Side-chain changes in a nanobody against Saganbacteria thioredoxin

The target is thioredoxin from Saganbacteria: MHNYQSTKGISDLSVALKSGRPVVVKLGADWCPPCRQMKPILTELKQELDGKAVILDLDIEKNRDLAKQFKVTLIPTTIFYDKSGKVKSVKVGFLSKQQIKRELGL

The starting nanobody, numbered sequentially along its chain, is: DVQLQESGGGLVQAGGSLRLSCAASGSVNFFFSMGWWRQAPGKEREFVARIDFANSTKLADSVKGRFTISIDSAENTLALQMNRLKPEDTAVYYCFARSGNKYWGQGTQVTVSS

The two are predicted to dock like this:
């Protein structure tokens, strides 16, 4: 089924969900100030959690299928997947590094 | 295109409560801020409440302790719970949302009788 969908954002998520690691997906936009505030946090977390979790910072306008699946209207919205690829939680609004680590159980 | 639709306005006695809701319809845009403004006859539109997505809400001083702003995650709608209403709360209440643009609802009348 997924083999016939768009290859961009969905393909990246599909690969991440098979990694055996927890996955964090932030949906945002460059024109969104709190989304921009999260970018350096996610960049730092990508480095700190390399091999421990996968961090995806996705443009919501390029990932409307995810937006529809999770009924997203307010951004940023962050989706947390456990290491088995199941949705663990969905958080609306800005998240600090500490909040993201806490959600990951770190 | 995006349209914001308010509901829940009406006539209420002083001391009573109302709950306003705001839903977006049409082509879905994504917002980083949503809130409420109000306008009484002969006055400028004034700020009431906003959800700031740095995990805080902001309320005008005149409504603190009486009004609560929230998101109904099940319905994905903005809500304004208004308690201990006063005649001076009488106004048309407008939902607003921000993305790259500003969007306003058409407004819903709240009338508080003494």

All structures and binding outcomes here are computational predictions rather than measurements.

1. The first step mutates binder Asn55, a CDR2 residue that grazes target Val92, to Leu. The variant ranks worse, so the starting sequence remains the working design. Leucine rests against Val92, and binder Met34 reaches target Thr73, but these added contacts do not explain the decline.

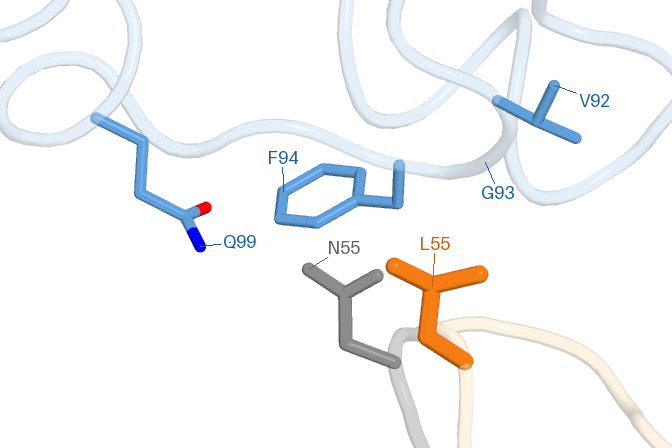
Asn55 to Leu, with the old side chain gray, the new one orange, and target Val92, Gly93, Phe94 and Gln99 blue. Throughout, dashed lines are the polar contacts of just the one model drawn; some don't hold up in repeat predictions, and the text doesn't count them.

2. Two binder mutations come together: Phe53 to Leu in CDR2 and Gly100 to Arg in CDR3. Phe53 touches target Pro34 and shares a backbone hydrogen bond with target Phe94, while Gly100 hardly reaches target Trp31. The pair is predicted to bind far better and becomes the working design. Leu53 keeps the backbone bond and settles against target Leu74, Ile75 and Gly93. Arg100 lies against Trp31 and forms a salt bridge with target Glu61. Its long, positively charged side chain plausibly suits this aromatic and acidic patch, though this step cannot apportion the credit.

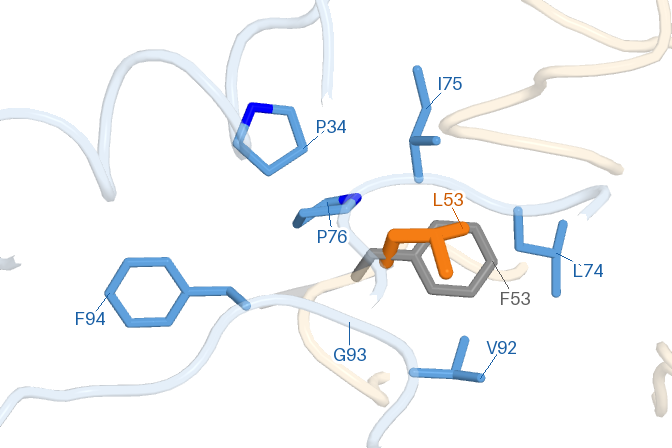
Phe53 to Leu among target Pro34, Leu74, Ile75, Gly93 and Phe94.

3. Binder Ala54 in CDR2, in marginal contact with target Phe94, changes to Phe. The mutation is predicted to be harmful and is dropped. The ring meets Pro33, Pro34 and Gln37 on a target helix, where its bulk may disturb the seating of the binder loop.

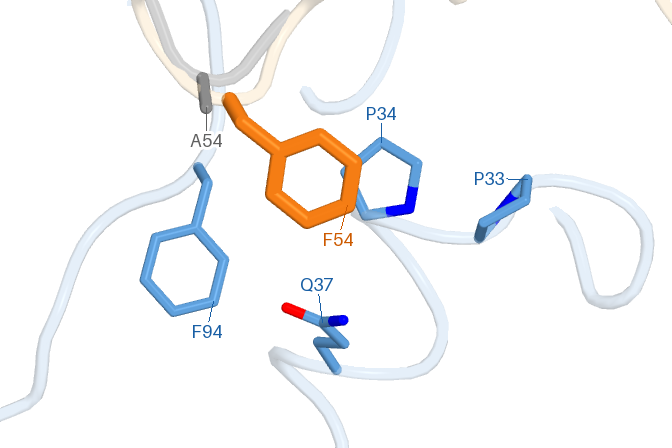
Ala54 to Phe beside target Pro33, Pro34, Gln37 and Phe94.

4. Binder Leu53, which lies against target Leu74, Ile75 and Gly93, changes to His. The ranking is essentially unchanged, and leucine stays. Histidine touches target Pro34, retains the backbone bond to target Phe94 and adds one to Gly93, while binder Ile51, Asn55 and Ile71 gain contacts. The position seems to accept different side chains, perhaps because its hydrogen bonding runs through the backbone.

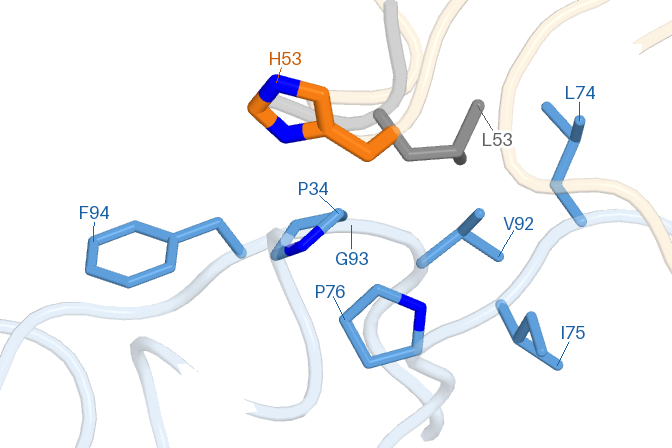
Leu53 to His among target Pro34, Leu74, Ile75, Gly93 and Phe94.

5. Binder Arg100, the partner of target Trp31 and Glu61, reverts to Gly. Predicted binding diminishes sharply, so arginine is kept. Glycine makes no stable contact with the target, and gains elsewhere do not compensate. Because Leu53 is still present, this isolates a large contribution from arginine, probably through its packing and salt bridge.

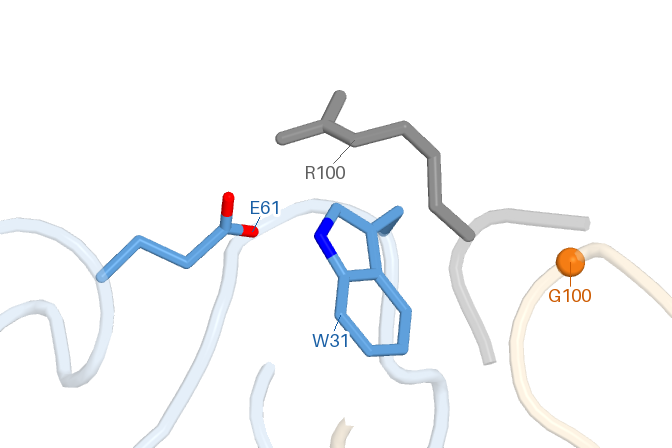
Arg100 to Gly beside target Trp31 and Glu61.

6. Binder Phe31 in CDR1, whose backbone forms hydrogen bonds with that of target Thr73 and Ile75, changes to Tyr. This is predicted to boost binding and joins the working design. The backbone bonds persist, and new contacts appear nearby: binder Ser27 bonds to the backbone of target Val72, while the binder's Val28 backbone and Phe30 engage target Arg64. Tyrosine may therefore act indirectly, by adjusting how CDR1 lies.

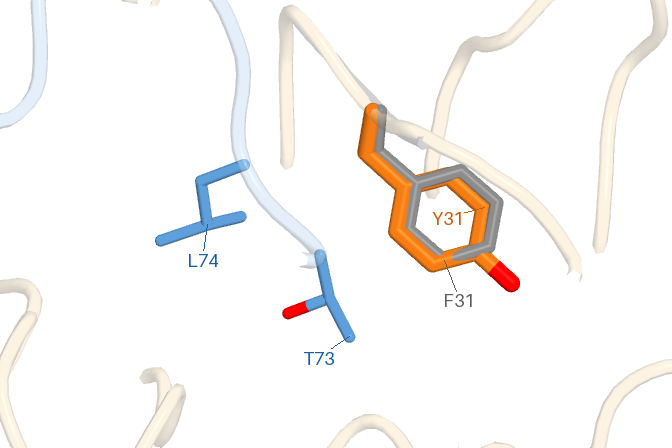
Phe31 to Tyr beside target Thr73 and Leu74.

7. Binder Ala54, now brushing target Pro34, Gln37 and Phe94, changes to Phe in the presence of Tyr31. The variant ranks far worse and is discarded. No reliable bound arrangement emerges, so crowding by the ring is only a conjecture.

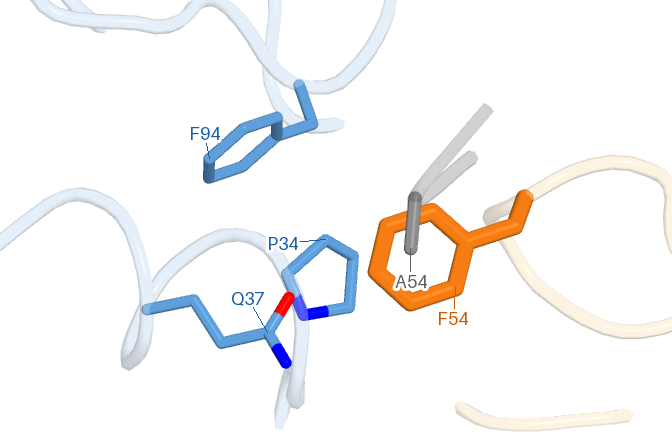
Ala54 to Phe near target Pro34, Gln37 and Phe94.

8. This step combines binder Tyr31 to Leu with Phe32 to Tyr. Tyr31 supplies the backbone bonds to target Thr73 and Ile75, and Phe32 covers target Trp31, Cys32, Pro33 and Pro34. The combination is predicted to bind worse and is not retained. Both sets of contacts survive and Leu31 adds target Leu74, but binder Ser27, Phe30 and Ser99 lose contacts. Either mutation could be shifting the loops.

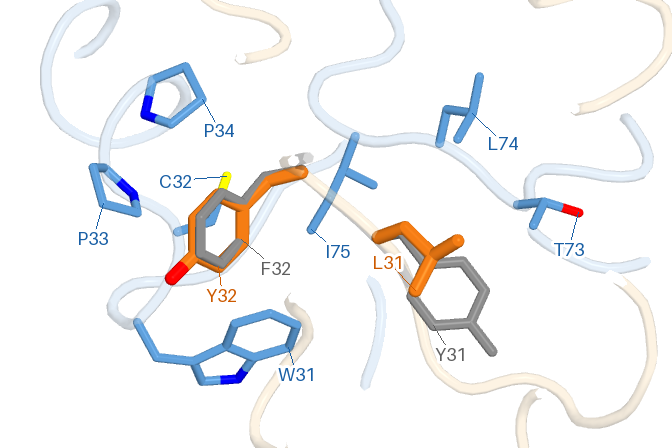
Tyr31 to Leu and Phe32 to Tyr, with target Trp31 through Pro34 and Thr73 through Ile75.

9. Binder Phe32, over the target stretch from Trp31 to Pro34, now changes to Tyr alone. It ranks worse, and phenylalanine stays. Tyrosine covers the same residues, but the binder's framework Asn76 loses its hydrogen bond to target Thr73. The added hydroxyl may be poorly accommodated on this largely nonpolar patch.

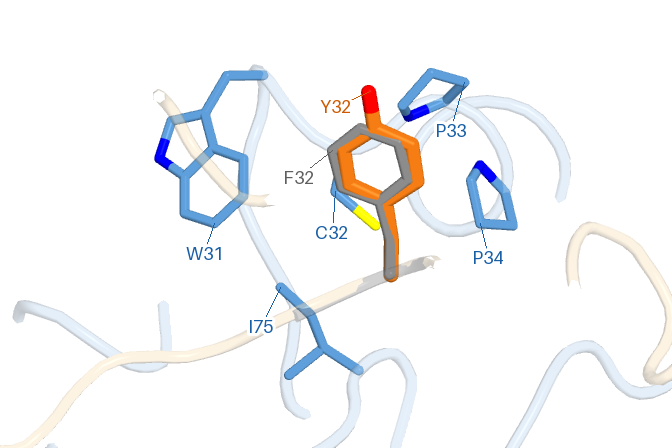
Phe32 to Tyr against target Trp31, Cys32, Pro33, Pro34 and Ile75.

10. Binder Val28 in CDR1, bonded through its backbone to target Arg64, changes to Asn. The mutation is predicted to diminish binding and is set aside. Asparagine adds a side-chain hydrogen bond to Arg64, but binder Ser27 releases target Val72. The new bond may not repay that loss or the cost of shedding water.

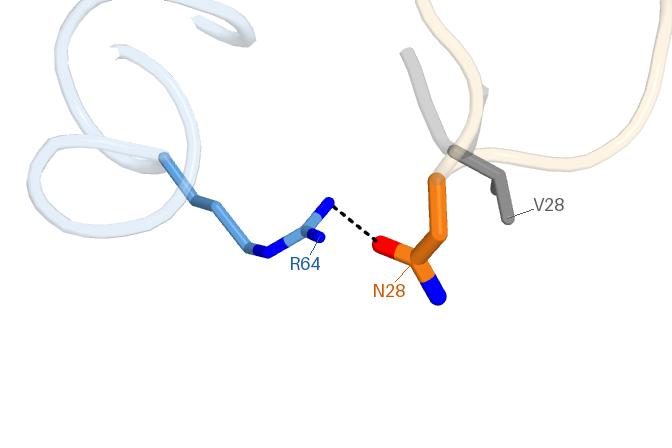
Val28 to Asn beside target Arg64.

11. Binder Asn29 to Phe accompanies Phe32 to Tyr. Asn29 only skims target Thr73, whereas Phe32 sits on target Trp31 through Pro34. Together they rank far worse, leaving the working design unchanged. Both new residues keep the old contacts, and binder Tyr31 gains target Leu74. However, binder Ser27 parts from target Val72, and binder Val28 and Phe30 from target Arg64, suggesting that the start of CDR1 is displaced.

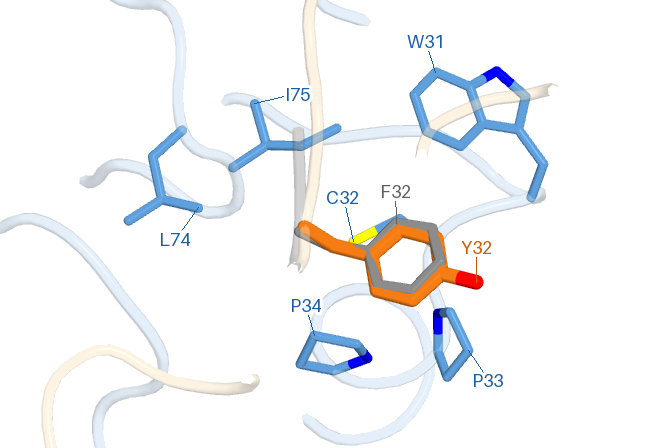
Phe32 to Tyr with target Trp31 through Pro34, Leu74 and Ile75.

12. The binder next receives Phe32 to Asn and Leu53 to Phe. Phe32 spans target Trp31 through Pro34, and Leu53 contacts target Leu74, Ile75 and Val92. The pair is predicted to be very harmful and is dropped. Asn32 reaches only target Cys32, Phe53 returns to Pro34 with its backbone bond intact, and other CDR1 contacts lapse. Losing the ring at position 32 is a likely cause, although its effect is not isolated.

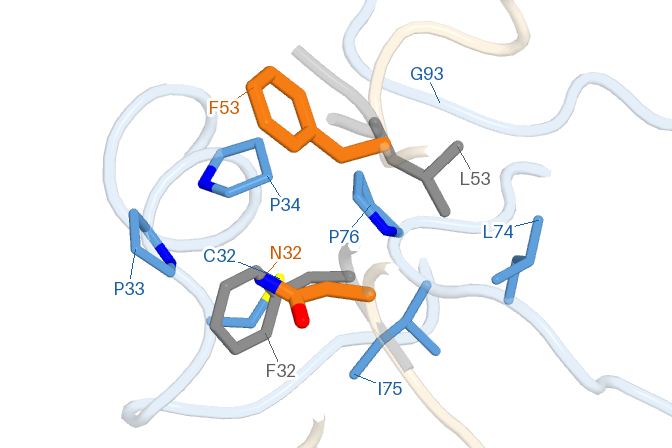
Phe32 to Asn and Leu53 to Phe near target Cys32, Pro33, Pro34, Leu74 and Ile75.

13. Binder Val28 to Asn is paired with Ala54 to Phe. The Val28 backbone bonds to target Arg64, and Ala54 lightly touches target Pro34, Gln37 and Phe94. The result ranks worse, and neither mutation is kept. Asn28 bonds to Arg64 through its side chain instead, Phe54 meets target Pro33, Pro34 and Gln37, and binder Ser27 loses target Val72. Both mutations are also unfavorable alone, but the contacts do not explain why this decline is milder than in step 7.

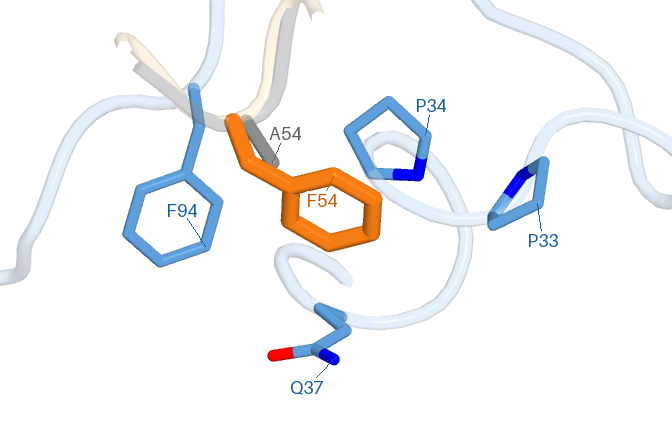
Ala54 to Phe with target Pro33, Pro34, Gln37 and Phe94.

14. Binder Tyr31, backbone-bonded to target Thr73 and Ile75, changes to Met, while binder Phe32, resting on target Trp31 through Pro34, changes to Ser. The variant is predicted to bind far worse and is rejected. Met31 preserves the backbone bonds and leans on Thr73, but Ser32 touches only target Cys32. As in step 12, a small polar residue probably leaves the patch poorly covered, though the accompanying mutation may contribute.

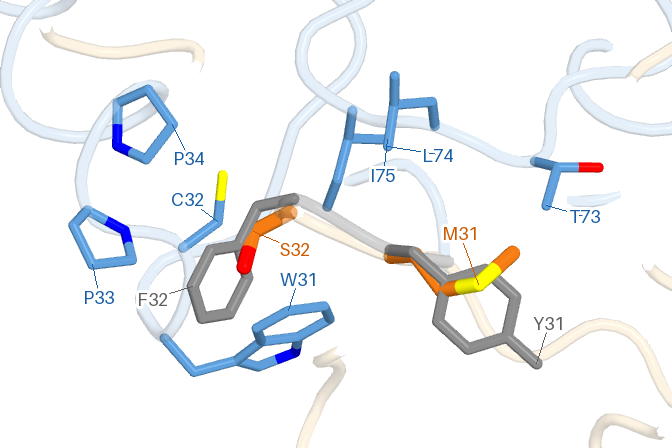
Tyr31 to Met and Phe32 to Ser, with target Trp31 through Pro34 and Thr73 through Ile75.

15. Binder Phe30, nestled among target Ile60, Glu61, Arg64, Ala67, Val72, Thr73 and Ile75, changes to Tyr. Predicted binding is worse, so phenylalanine remains. Tyrosine occupies the same site without touching Arg64 or Thr73, and binder Ser27, Val28 and Ser73 lose contacts. The site may lack room or a suitable partner for the hydroxyl.

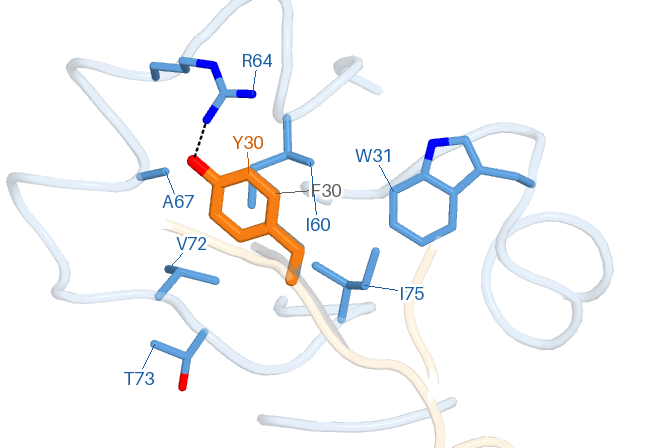
Phe30 to Tyr among target Ile60, Arg64, Ala67, Val72, Thr73 and Ile75.

16. This step joins binder Tyr31 to Arg with Ser99 to Leu in CDR3. Tyr31 pairs with the target backbone at Thr73 and Ile75, and Ser99 touches target Trp31. The combination is predicted to be harmful and is not adopted. Those contacts persist and Arg31 adds target Leu74, but the CDR1 contacts gained in step 6 disappear. This fits a supporting role for tyrosine, without excluding a cost from Leu99.

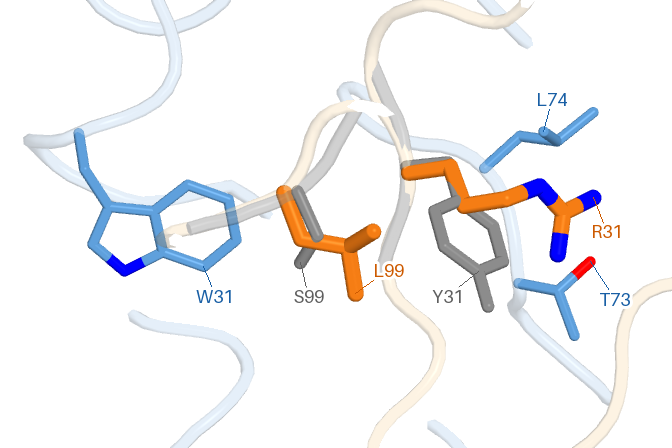
Tyr31 to Arg and Ser99 to Leu near target Trp31, Thr73 and Leu74.

17. Binder Asn29, at the edge of contact with target Thr73, changes to Phe alone. It ranks far worse, and asparagine is retained. The ring scarcely engages Thr73, while binder Ser27 loses target Val72, and binder Val28 and Phe30 lose target Arg64. These losses match step 11, suggesting that Asn29 helps to shape the loop.

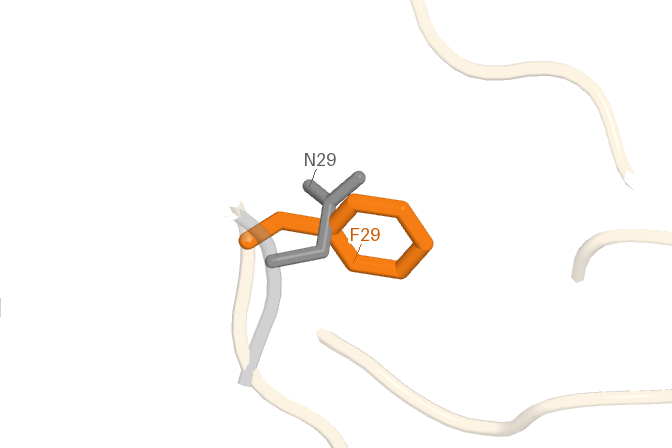
Asn29 to Phe in the binder.

The best design overall carries Phe31 to Tyr, Phe53 to Leu and Gly100 to Arg. It ranks far better than the start, and its interface is predicted with confidence.

Its sequence is: DVQLQESGGGLVQAGGSLRLSCAASGSVNFYFSMGWWRQAPGKEREFVARIDLANSTKLADSVKGRFTISIDSAENTLALQMNRLKPEDTAVYYCFARSRNKYWGQGTQVTVSS

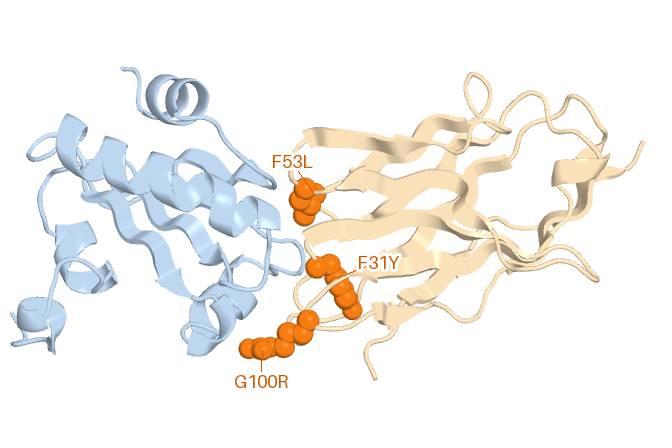
The final complex, with the target pale blue, the binder pale orange and the side chains that differ from the start as orange spheres.

The predictions favor a binder anchored through CDR1, with phenylalanine at position 30, among target Ile60, Ala67, Val72 and Ile75, and at position 32, over target Trp31 through Pro34. Between them, position 31 pairs its backbone with target Thr73 and Ile75, and tyrosine is preferred to phenylalanine. In CDR3, arginine at position 100 is strongly favored beside target Trp31 and Glu61. In CDR2, position 53 bonds to the backbone of target Phe94 and accepts leucine or histidine.

The predictions also favor keeping binder Val28, Asn29, Asn55 and a small residue at position 54. They disfavor a ring hydroxyl at 30 or 32, phenylalanine at 29 or 54 and, on the evidence of paired mutations only, small polar residues at 32. Extra local contacts often bring no predicted benefit, particularly when the start of CDR1 loses its hold on target Arg64 and Val72.